Biochemist: The target is a thioredoxin-like fold domain-containing protein from Bursaphelenchus.

Target sequence: MAELLKGAPLFRNNPDGPAQAATSDQLNKKVVCLFFGAKEAGKELNDKLKAFYDKTASQGFEVVYVSHDNNESEMKEFLKTHPKWLFIKYGDHRAISLLQRYQLKAIPSLILVQRGGTPLVGDALNDIYYNKDPHTLFDKWRKATTE

Starting minibinder: SRAREQRVMLILTLFFKFLLARAEEENKPLTEEELREAVRRFADEVGMDEEEKRIMFRLFEENKEEFFRKQEEVLRAQ

Predicted structure:
């Protein structure tokens, strides 16, 4: 994760004001998901991920939004209804190089990653869709990410 | 394969979105030659193999007119 996003232009979303610049250090010792999404893609996944984040963020869950929105204004408007997720600056080349790295073929996509960028076990998207207990799911993810 | 084509199309689509956003910010349209070179350089930078590049350029040819239509639309709003 640190090398994957080292030097990346990251921001912390703020639904109540301006987003603030952030660094990949805020991901240290966190369970991290990359969320490849857009305003017009996957409302159900988006709602479920928001609910999961709200219950698990204090335990160390982080989302990094990787925008497929049509422009920066659409991304910003979309994120105003979202928690204080991290996001990559709109237009940054990493948004696309990550698609290639993880061989993604569709949005929305959710990738649970280690610090070094290696994707972790399983189908995080299905985990979110079918989870019955967010704290049990988070503990599963935390165990997988801390080795 | 179909999955590979879907991924390359997803990448091209997002790259076009970023180029359109940049053209709007700079109020500077890309020519077809400039767009083609941007796509070529980008395919190299993200590490596409030769089959992926072949797919990329086929999809580029199939979709370049949509790019230019959208480019005209975003620049007209300037």
């Amino acid at each position: 994760m640190a090398e994957l996003l080292k030097g990346a232009p990251l921001f912390r979303n703020n639904p109540d004001g301006p987003a603030q610049a952030a660094t990949s250090d805020q991901l240290n010792k966190k369970v991290v998901c990359l969320f490849f999404g857009a305003k017009e893609a996957g409302k159900e996944l988006n709602d479920k991920l928001k609910a999961f984040y709200d219950k698990t963020a204090s335990q160390g869950f982080e989302v990094v939004y990787v925008s497929h929105d049509n422009n920066e204004s659409e991304m910003k408007e979309f994120l105003k209804t979202h928690p204080k997720w991290l996001f990559i600056k709109y237009g940054d080349h990493r948004a696309i190089s990550l698609l290639q790295r993880y061989q993604l073929k569709a949005i929305p996509s959710l990738i649970l990653v280690q610090r070094g960028g290696t994707p972790l076990v399983g189908d995080a998207l299905n985990d979110i869709y079918y989870n019955k207990d967010p704290h049990t799911l988070f503990d599963k993810w935390r165990k997988a990410t801390t080795e | 394969s179909r999955a590979r084509e879907q991924r390359v199309m997803l990448i091209l689509t997002l790259f076009f979105k970023f180029l359109l956003a940049r053209a709007e910010e700079e109020n500077k349209p890309l020519t077809e030659e400039e767009l083609r070179e941007a796509v070529r350089r980008f395919a190299d930078e993200v590490g596409m193999d030769e089959e992926e590049k072949r797919i990329m350029f086929r999809l580029f040819e199939e979709n370049k007119e949509e790019f230019f239509r959208k480019q005209e639309e975003v620049l007209r709003a300037q």

Structural biologist: Every structure here, and every gain, loss or lack of change in binding, is computed rather than measured.

Biochemist: Do the binder mutations K17->E and E52->Q favour binding or disfavour it?

Structural biologist: They strongly disfavour predicted binding. K17, in the binder's first helix, normally hydrogen-bonds to target N70 and the H68 backbone, while E52, in the third, bonds to target Q100. The variant has no reliable placement. Glutamate cannot donate lysine's hydrogen bonds, but either mutation could be responsible.

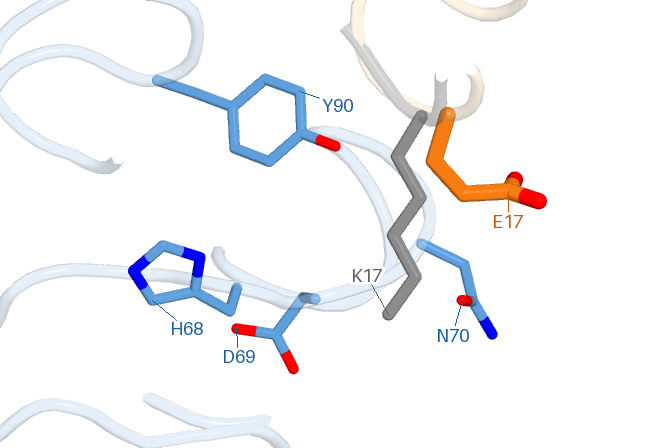
K17->E beside target H68, D69 and N70, with the old side chain gray, the new one orange and target residues blue. Dashes in these pictures mark polar contacts in a single prediction; some don't hold up in repeat predictions, and the text doesn't count them.

Biochemist: Would R7->P with K17->R leave binding unaffected?

Structural biologist: No, predicted binding drops sharply. Position 7 loses its hydrogen bond to target Q100, and R17 bonds to target N70 but not H68. Proline may distort the first helix, which would fit binder L10 losing target H68 and I107.

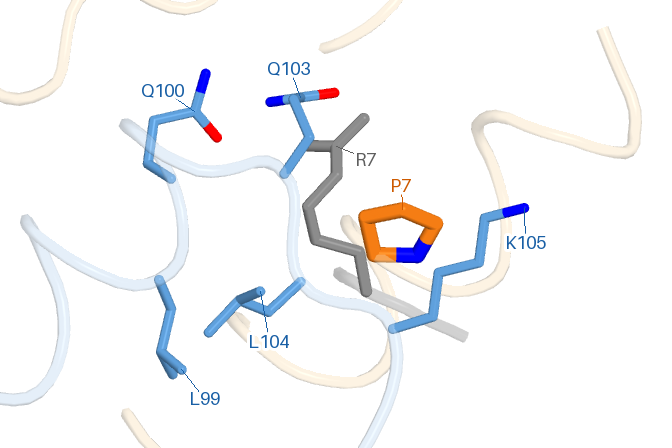
R7->P near target Q100, Q103 and K105.

Biochemist: What's the effect of L10->I with L14->K?

Structural biologist: Negative, heavily so, with no dependable pose predicted. Both leucines sit on the first helix's binding face, L10 against target L99 and I107, L14 against A95 and I96. Burying lysine there is probably costly, though isoleucine's branching may also matter.

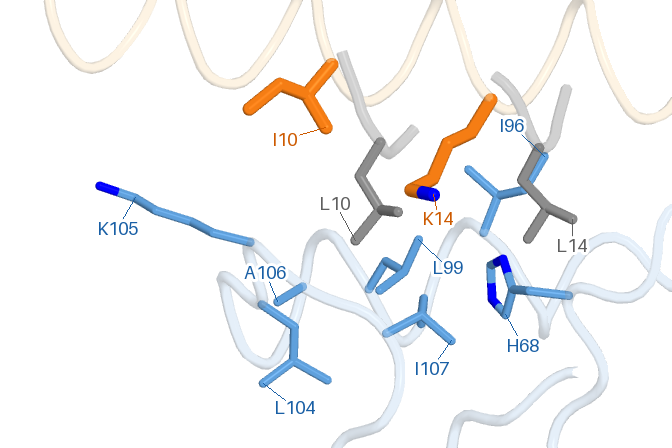
L10->I and L14->K near target H68, I96, L99 and I107.

Biochemist: Do I11->L and L14->D help or hurt?

Structural biologist: They hurt badly in the prediction. Binder L11 keeps isoleucine's contacts with target I96, L99 and Q100. D14 hydrogen-bonds to target H68 but loses A95, and that bond probably cannot repay burying a charge.

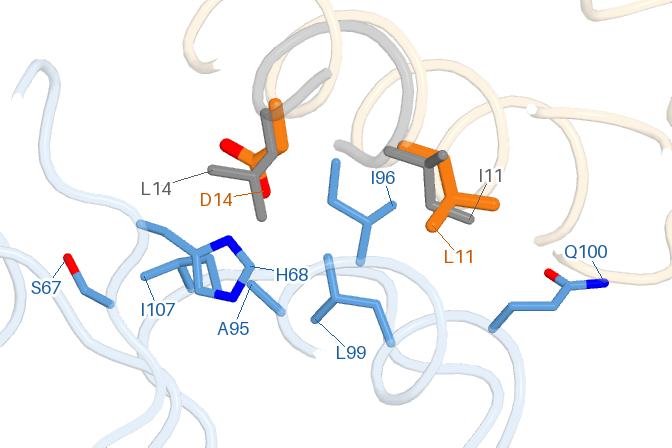
I11->L and L14->D near target H68, I96 and L99.

Biochemist: Is binding indifferent to R7->S, K17->R and E24->R together?

Structural biologist: No, it is predicted to fall steeply. Binder S7 trades a bond to target Q100 for one to the L104 backbone, R17 keeps lysine's bonding partners, and R24 makes no lasting contact. Binder L14 loses target A95 and I96 while gaining L99, but the responsible mutation is unclear.

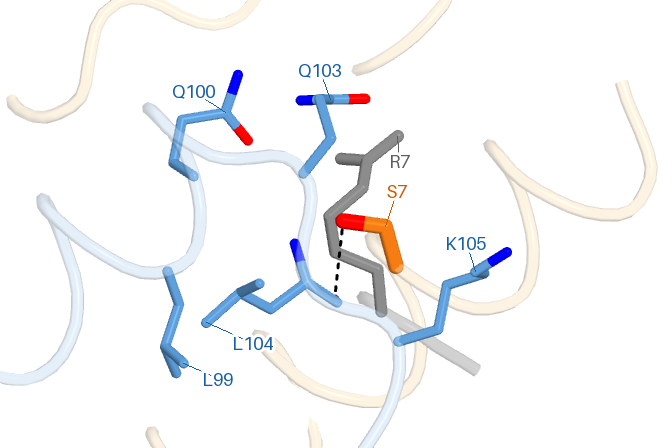
R7->S near target Q100, Q103 and L104.

Biochemist: Your verdict on L14->Y with K17->W?

Structural biologist: Strongly negative, and the predicted placement is uncertain. Both rings may be too bulky beside target H68, and tryptophan also removes the lysine amine that bonds to the target's H68–N70 loop.

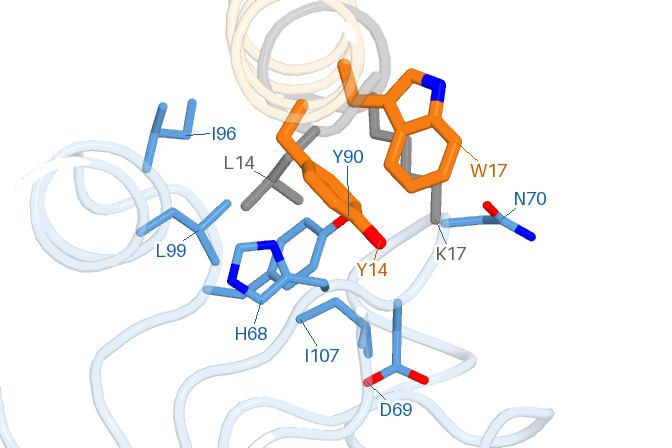
L14->Y and K17->W near target H68, N70 and I96.

Biochemist: Does R7->S with E25->K favour binding?

Structural biologist: It does, by prediction, and this becomes the parent sequence. Replacing arginine's bond to target Q100, the short serine bonds to the backbone of Q103 and L104. Binder L10 gains target L104 but loses I107, and L14 gains L99, perhaps reflecting a better-seated helix. K25 has no steady partner. Serine also featured in an unsuccessful step, so its company seems to matter.

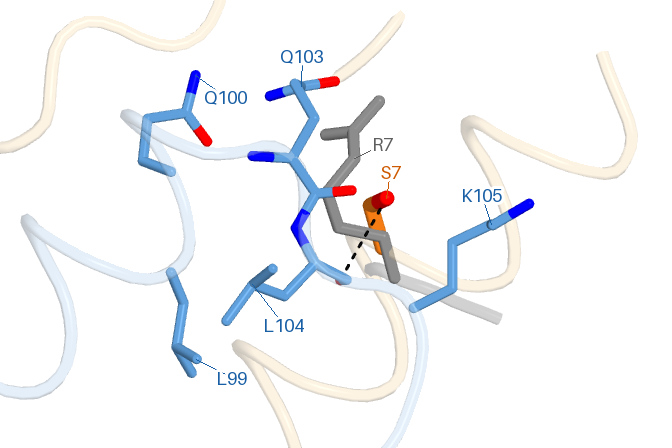
R7->S beside target Q103, L104 and K105.

Biochemist: Would A21->D and E24->R leave binding where it is?

Structural biologist: No, predicted binding rises, and both join the parent sequence. Binder D21 keeps alanine's contact with target N71 and adds Y90, despite sitting near the like-charged target E72. R24 has no stable contact, but binder K25 now forms a salt bridge with that glutamate, possibly offsetting the repulsion.

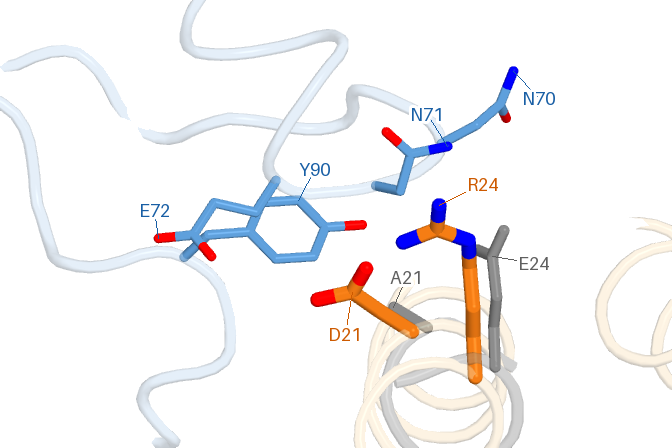
A21->D and E24->R near target N71, E72 and Y90.

Biochemist: What about A3->E, L14->Q and F18->W?

Structural biologist: Negative, by a wide predicted margin. Binder E3 rests against target K105, and Q14 adds a bond to target H68. W18 bonds to the target's G91 backbone but gives up phenylalanine's packing on Y90 and A95. The new polar bonds seem poor substitutes for a hydrophobic fit.

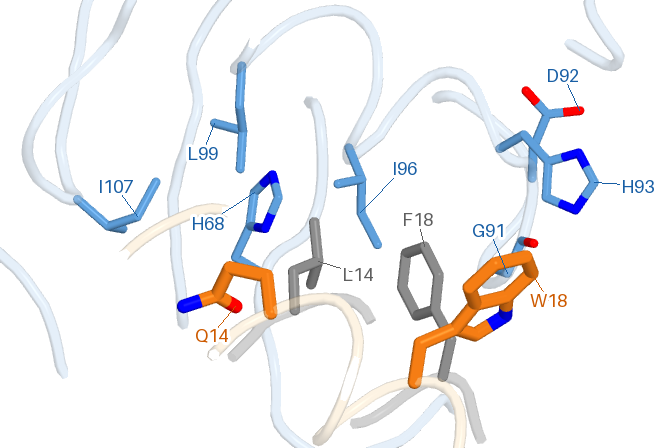
L14->Q and F18->W near target H68, G91, H93 and I96.

Biochemist: Which way do F18->T, D21->H and E52->N push binding?

Structural biologist: Far down, in the model. Binder T18 loses phenylalanine's whole patch of target Y90, G91, A95 and I96. H21 keeps target N71 but not Y90, and N52 no longer bonds to target Q100. Both threonine and asparagine are probably too short.

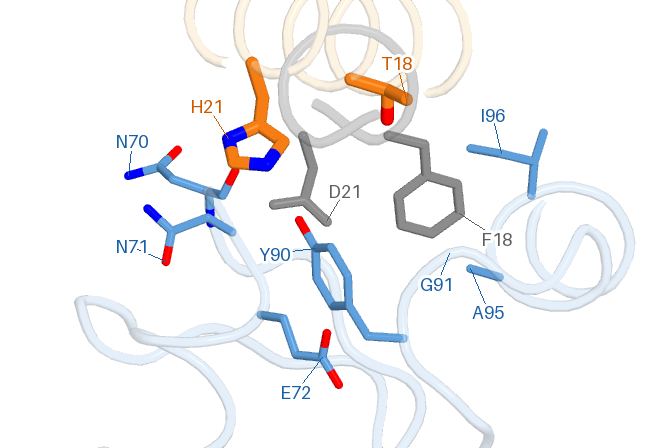
F18->T and D21->H near target N71, Y90 and I96.

Biochemist: Would binding be unchanged by K17->M with D21->L?

Structural biologist: No, a large drop is predicted, without a trustworthy pose. These binder positions face the target's polar H68–N71 loop, where greasy side chains offer no hydrogen bonds. Removing the like charge near target E72 evidently does not compensate.

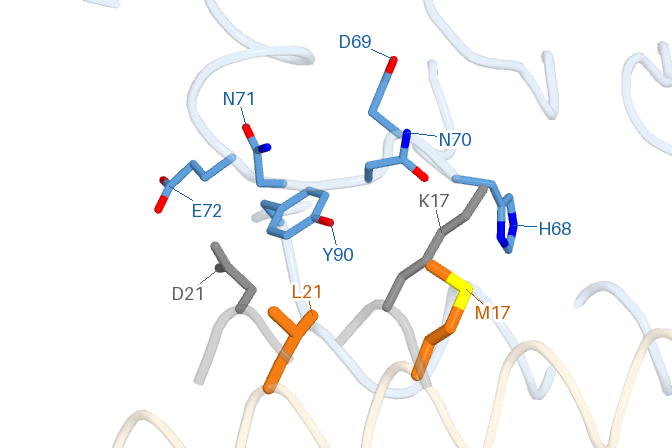
K17->M and D21->L near target H68, N70 and N71.

Biochemist: What's the effect of L10->Q with L14->K?

Structural biologist: Very negative, with no settled pose predicted. The binder's leucines share target L99, and making both polar presumably removes the hydrophobic centre of the interface.

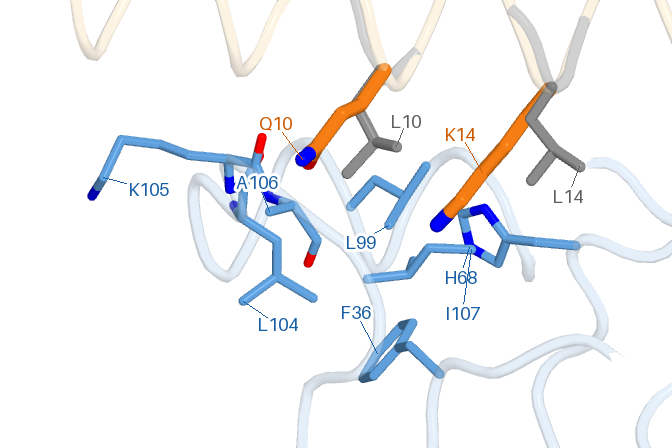
L10->Q and L14->K, laid onto the parent's pose, near target H68, L99 and I107.

Biochemist: Do D21->S and E52->Q favour binding or disfavour it?

Structural biologist: They markedly disfavour it in the prediction. Binder S21 leaves target N71 and Y90 and only grazes N70. Q52 still bonds to target Q100, yet binder L10 loses target L99 and L14 loses I96. The local changes don't readily explain so large a decline.

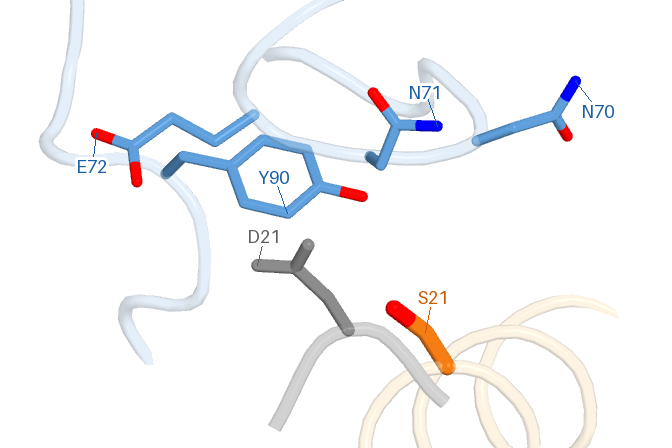
D21->S near target N70, N71 and Y90.

Biochemist: Would Q6->E, L10->N and F18->Y make no difference?

Structural biologist: No, predicted binding falls greatly and the placement becomes unreliable. Glutamate might suit neighbouring target K105, but asparagine strips hydrophobic surface from binder position 10, and tyrosine adds a hydroxyl near target Y90 and A95. Their effects cannot be separated.

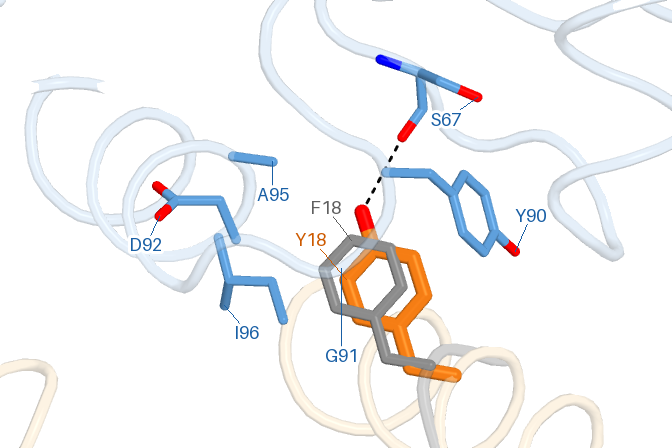
F18->Y near target Y90, G91 and A95.

Biochemist: A verdict on F15->H, K17->L and K25->G?

Structural biologist: Negative, severely, and no convincing pose is predicted. Histidine puts polarity against target I96, leucine cannot bond to the target's H68 backbone, and glycine removes the salt bridge to target E72 and may loosen the helix.

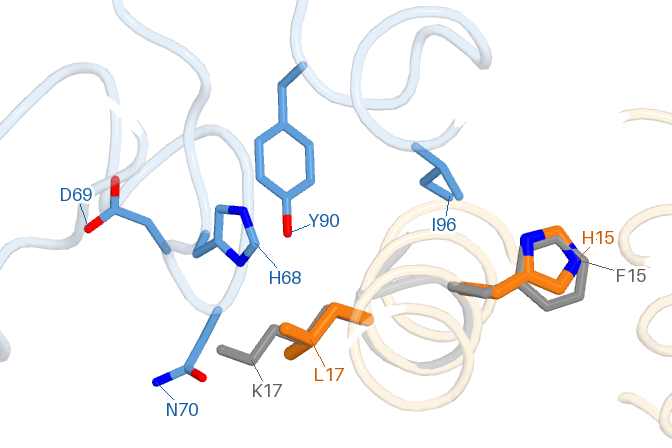
F15->H and K17->L, laid onto the parent's pose, near target H68, N70 and I96.

Biochemist: Do L10->Y and K17->R help or hinder?

Structural biologist: They greatly hinder predicted binding. Binder R17 adds a bond to target N70, and Y10 bonds to target H68. However, position 10 loses the target's L104–I107 stretch, and binder S7 loses its backbone partners. The ring probably doesn't fit leucine's space.

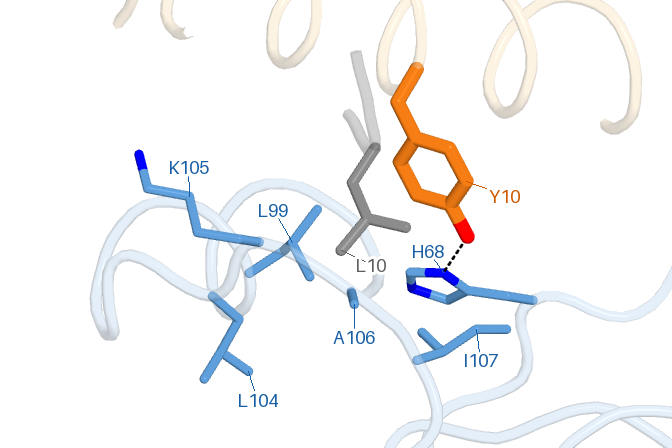
L10->Y near target H68, L99 and L104–I107.

Biochemist: Is it true that F15->I with D21->S leaves binding unaffected?

Structural biologist: Yes, essentially, as modelled, so the parent sequence stays. Binder I15 still touches target I96, and S21 keeps target N71 but loses Y90. Binder E45 gains a bond to target H93. Since serine is tolerated here, E52->Q becomes the likelier culprit in their earlier pairing.

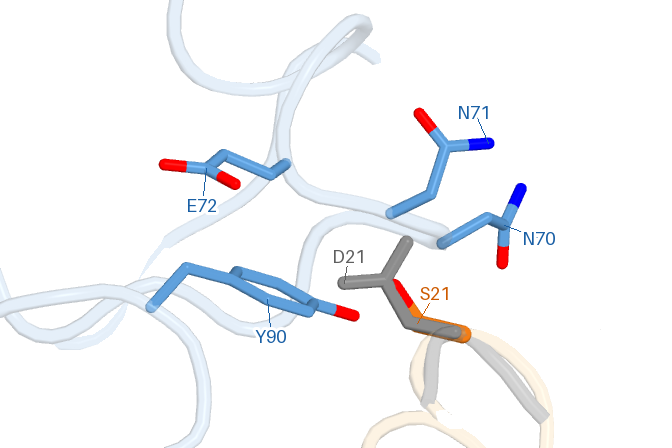
D21->S near target N71, E72 and Y90.

Biochemist: Briefly, the effect of I11->V with K25->Q?

Structural biologist: Negative, and large in the prediction. The smaller binder V11 keeps target Q100 but loses I96 and L99, while neutral Q25 forfeits the salt bridge to target E72. Binder F18 also loses target Y90 and A95. Either mutation could contribute.

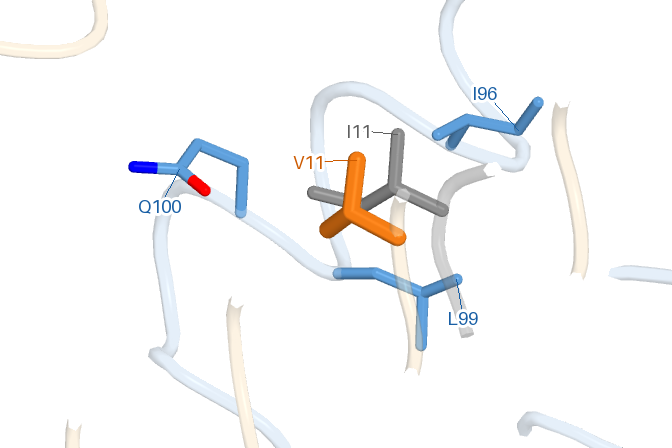
I11->V near target I96, L99 and Q100.

Biochemist: Do K17->R, F42->L and the binder's own E72->D favour binding?

Structural biologist: Yes, predicted binding improves, and all are kept. Binder R17 retains the bond to the target's H68 backbone and adds one to N70. L42, in the second helix, keeps target I96 and gains H93, which binder F15 and E45 now touch too. Binder D72 has no persistent contact. Arginine also appeared in poorer variants, so the credit belongs to the combination.

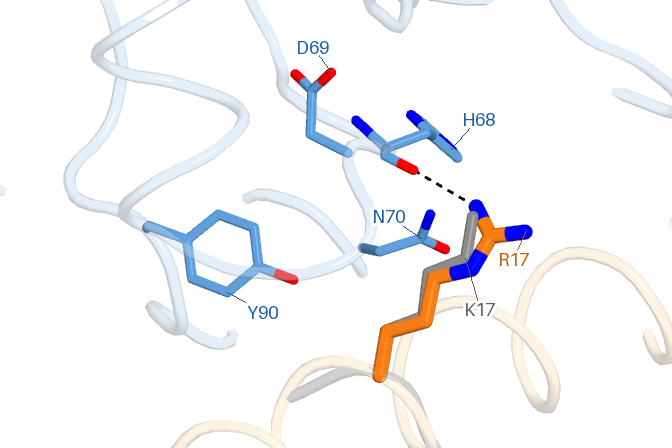
K17->R beside target H68, D69 and N70.

Biochemist: Which design is best overall?

Structural biologist: That one, carrying R7->S, K17->R, A21->D, E24->R, E25->K, F42->L and E72->D. It has a confidently modelled interface and is predicted to bind far better than the start.

Its sequence: SRAREQSVMLILTLFFRFLLDRARKENKPLTEEELREAVRRLADEVGMDEEEKRIMFRLFEENKEEFFRKQDEVLRAQ

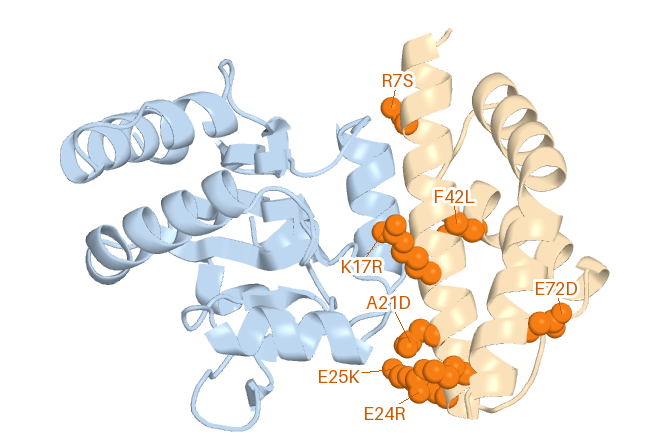
The final complex, with the target pale blue, the binder pale orange and side chains differing from the start as orange spheres.

Biochemist: So what does this target want from a binder?

Structural biologist: The predictions favour a hydrophobic first-helix face, with binder L10, I11, L14 and F18 covering target H68, Y90, A95, I96, L99 and L104–I107. Hydrophobic residues at binder positions 15, 42 and 46 flank target I96, and the first two tolerate some variation.

Around that core, they favour serine at binder position 7 for the target's Q103–L104 backbone, lysine or arginine at 17 for its H68–N70 loop, a small residue at 21, lysine at 25 for target E72, and glutamates at 45 and 52 for target H93 and Q100.

They argue against polar, charged or oversized residues at binder positions 10 and 14, shrinking 11 or replacing F18, hydrophobic or acidic residues at 17, and proline or glycine in the first helix. Because the mutations come in groups, these preferences are inferences, but extra hydrogen bonds repeatedly fail to make up for lost packing.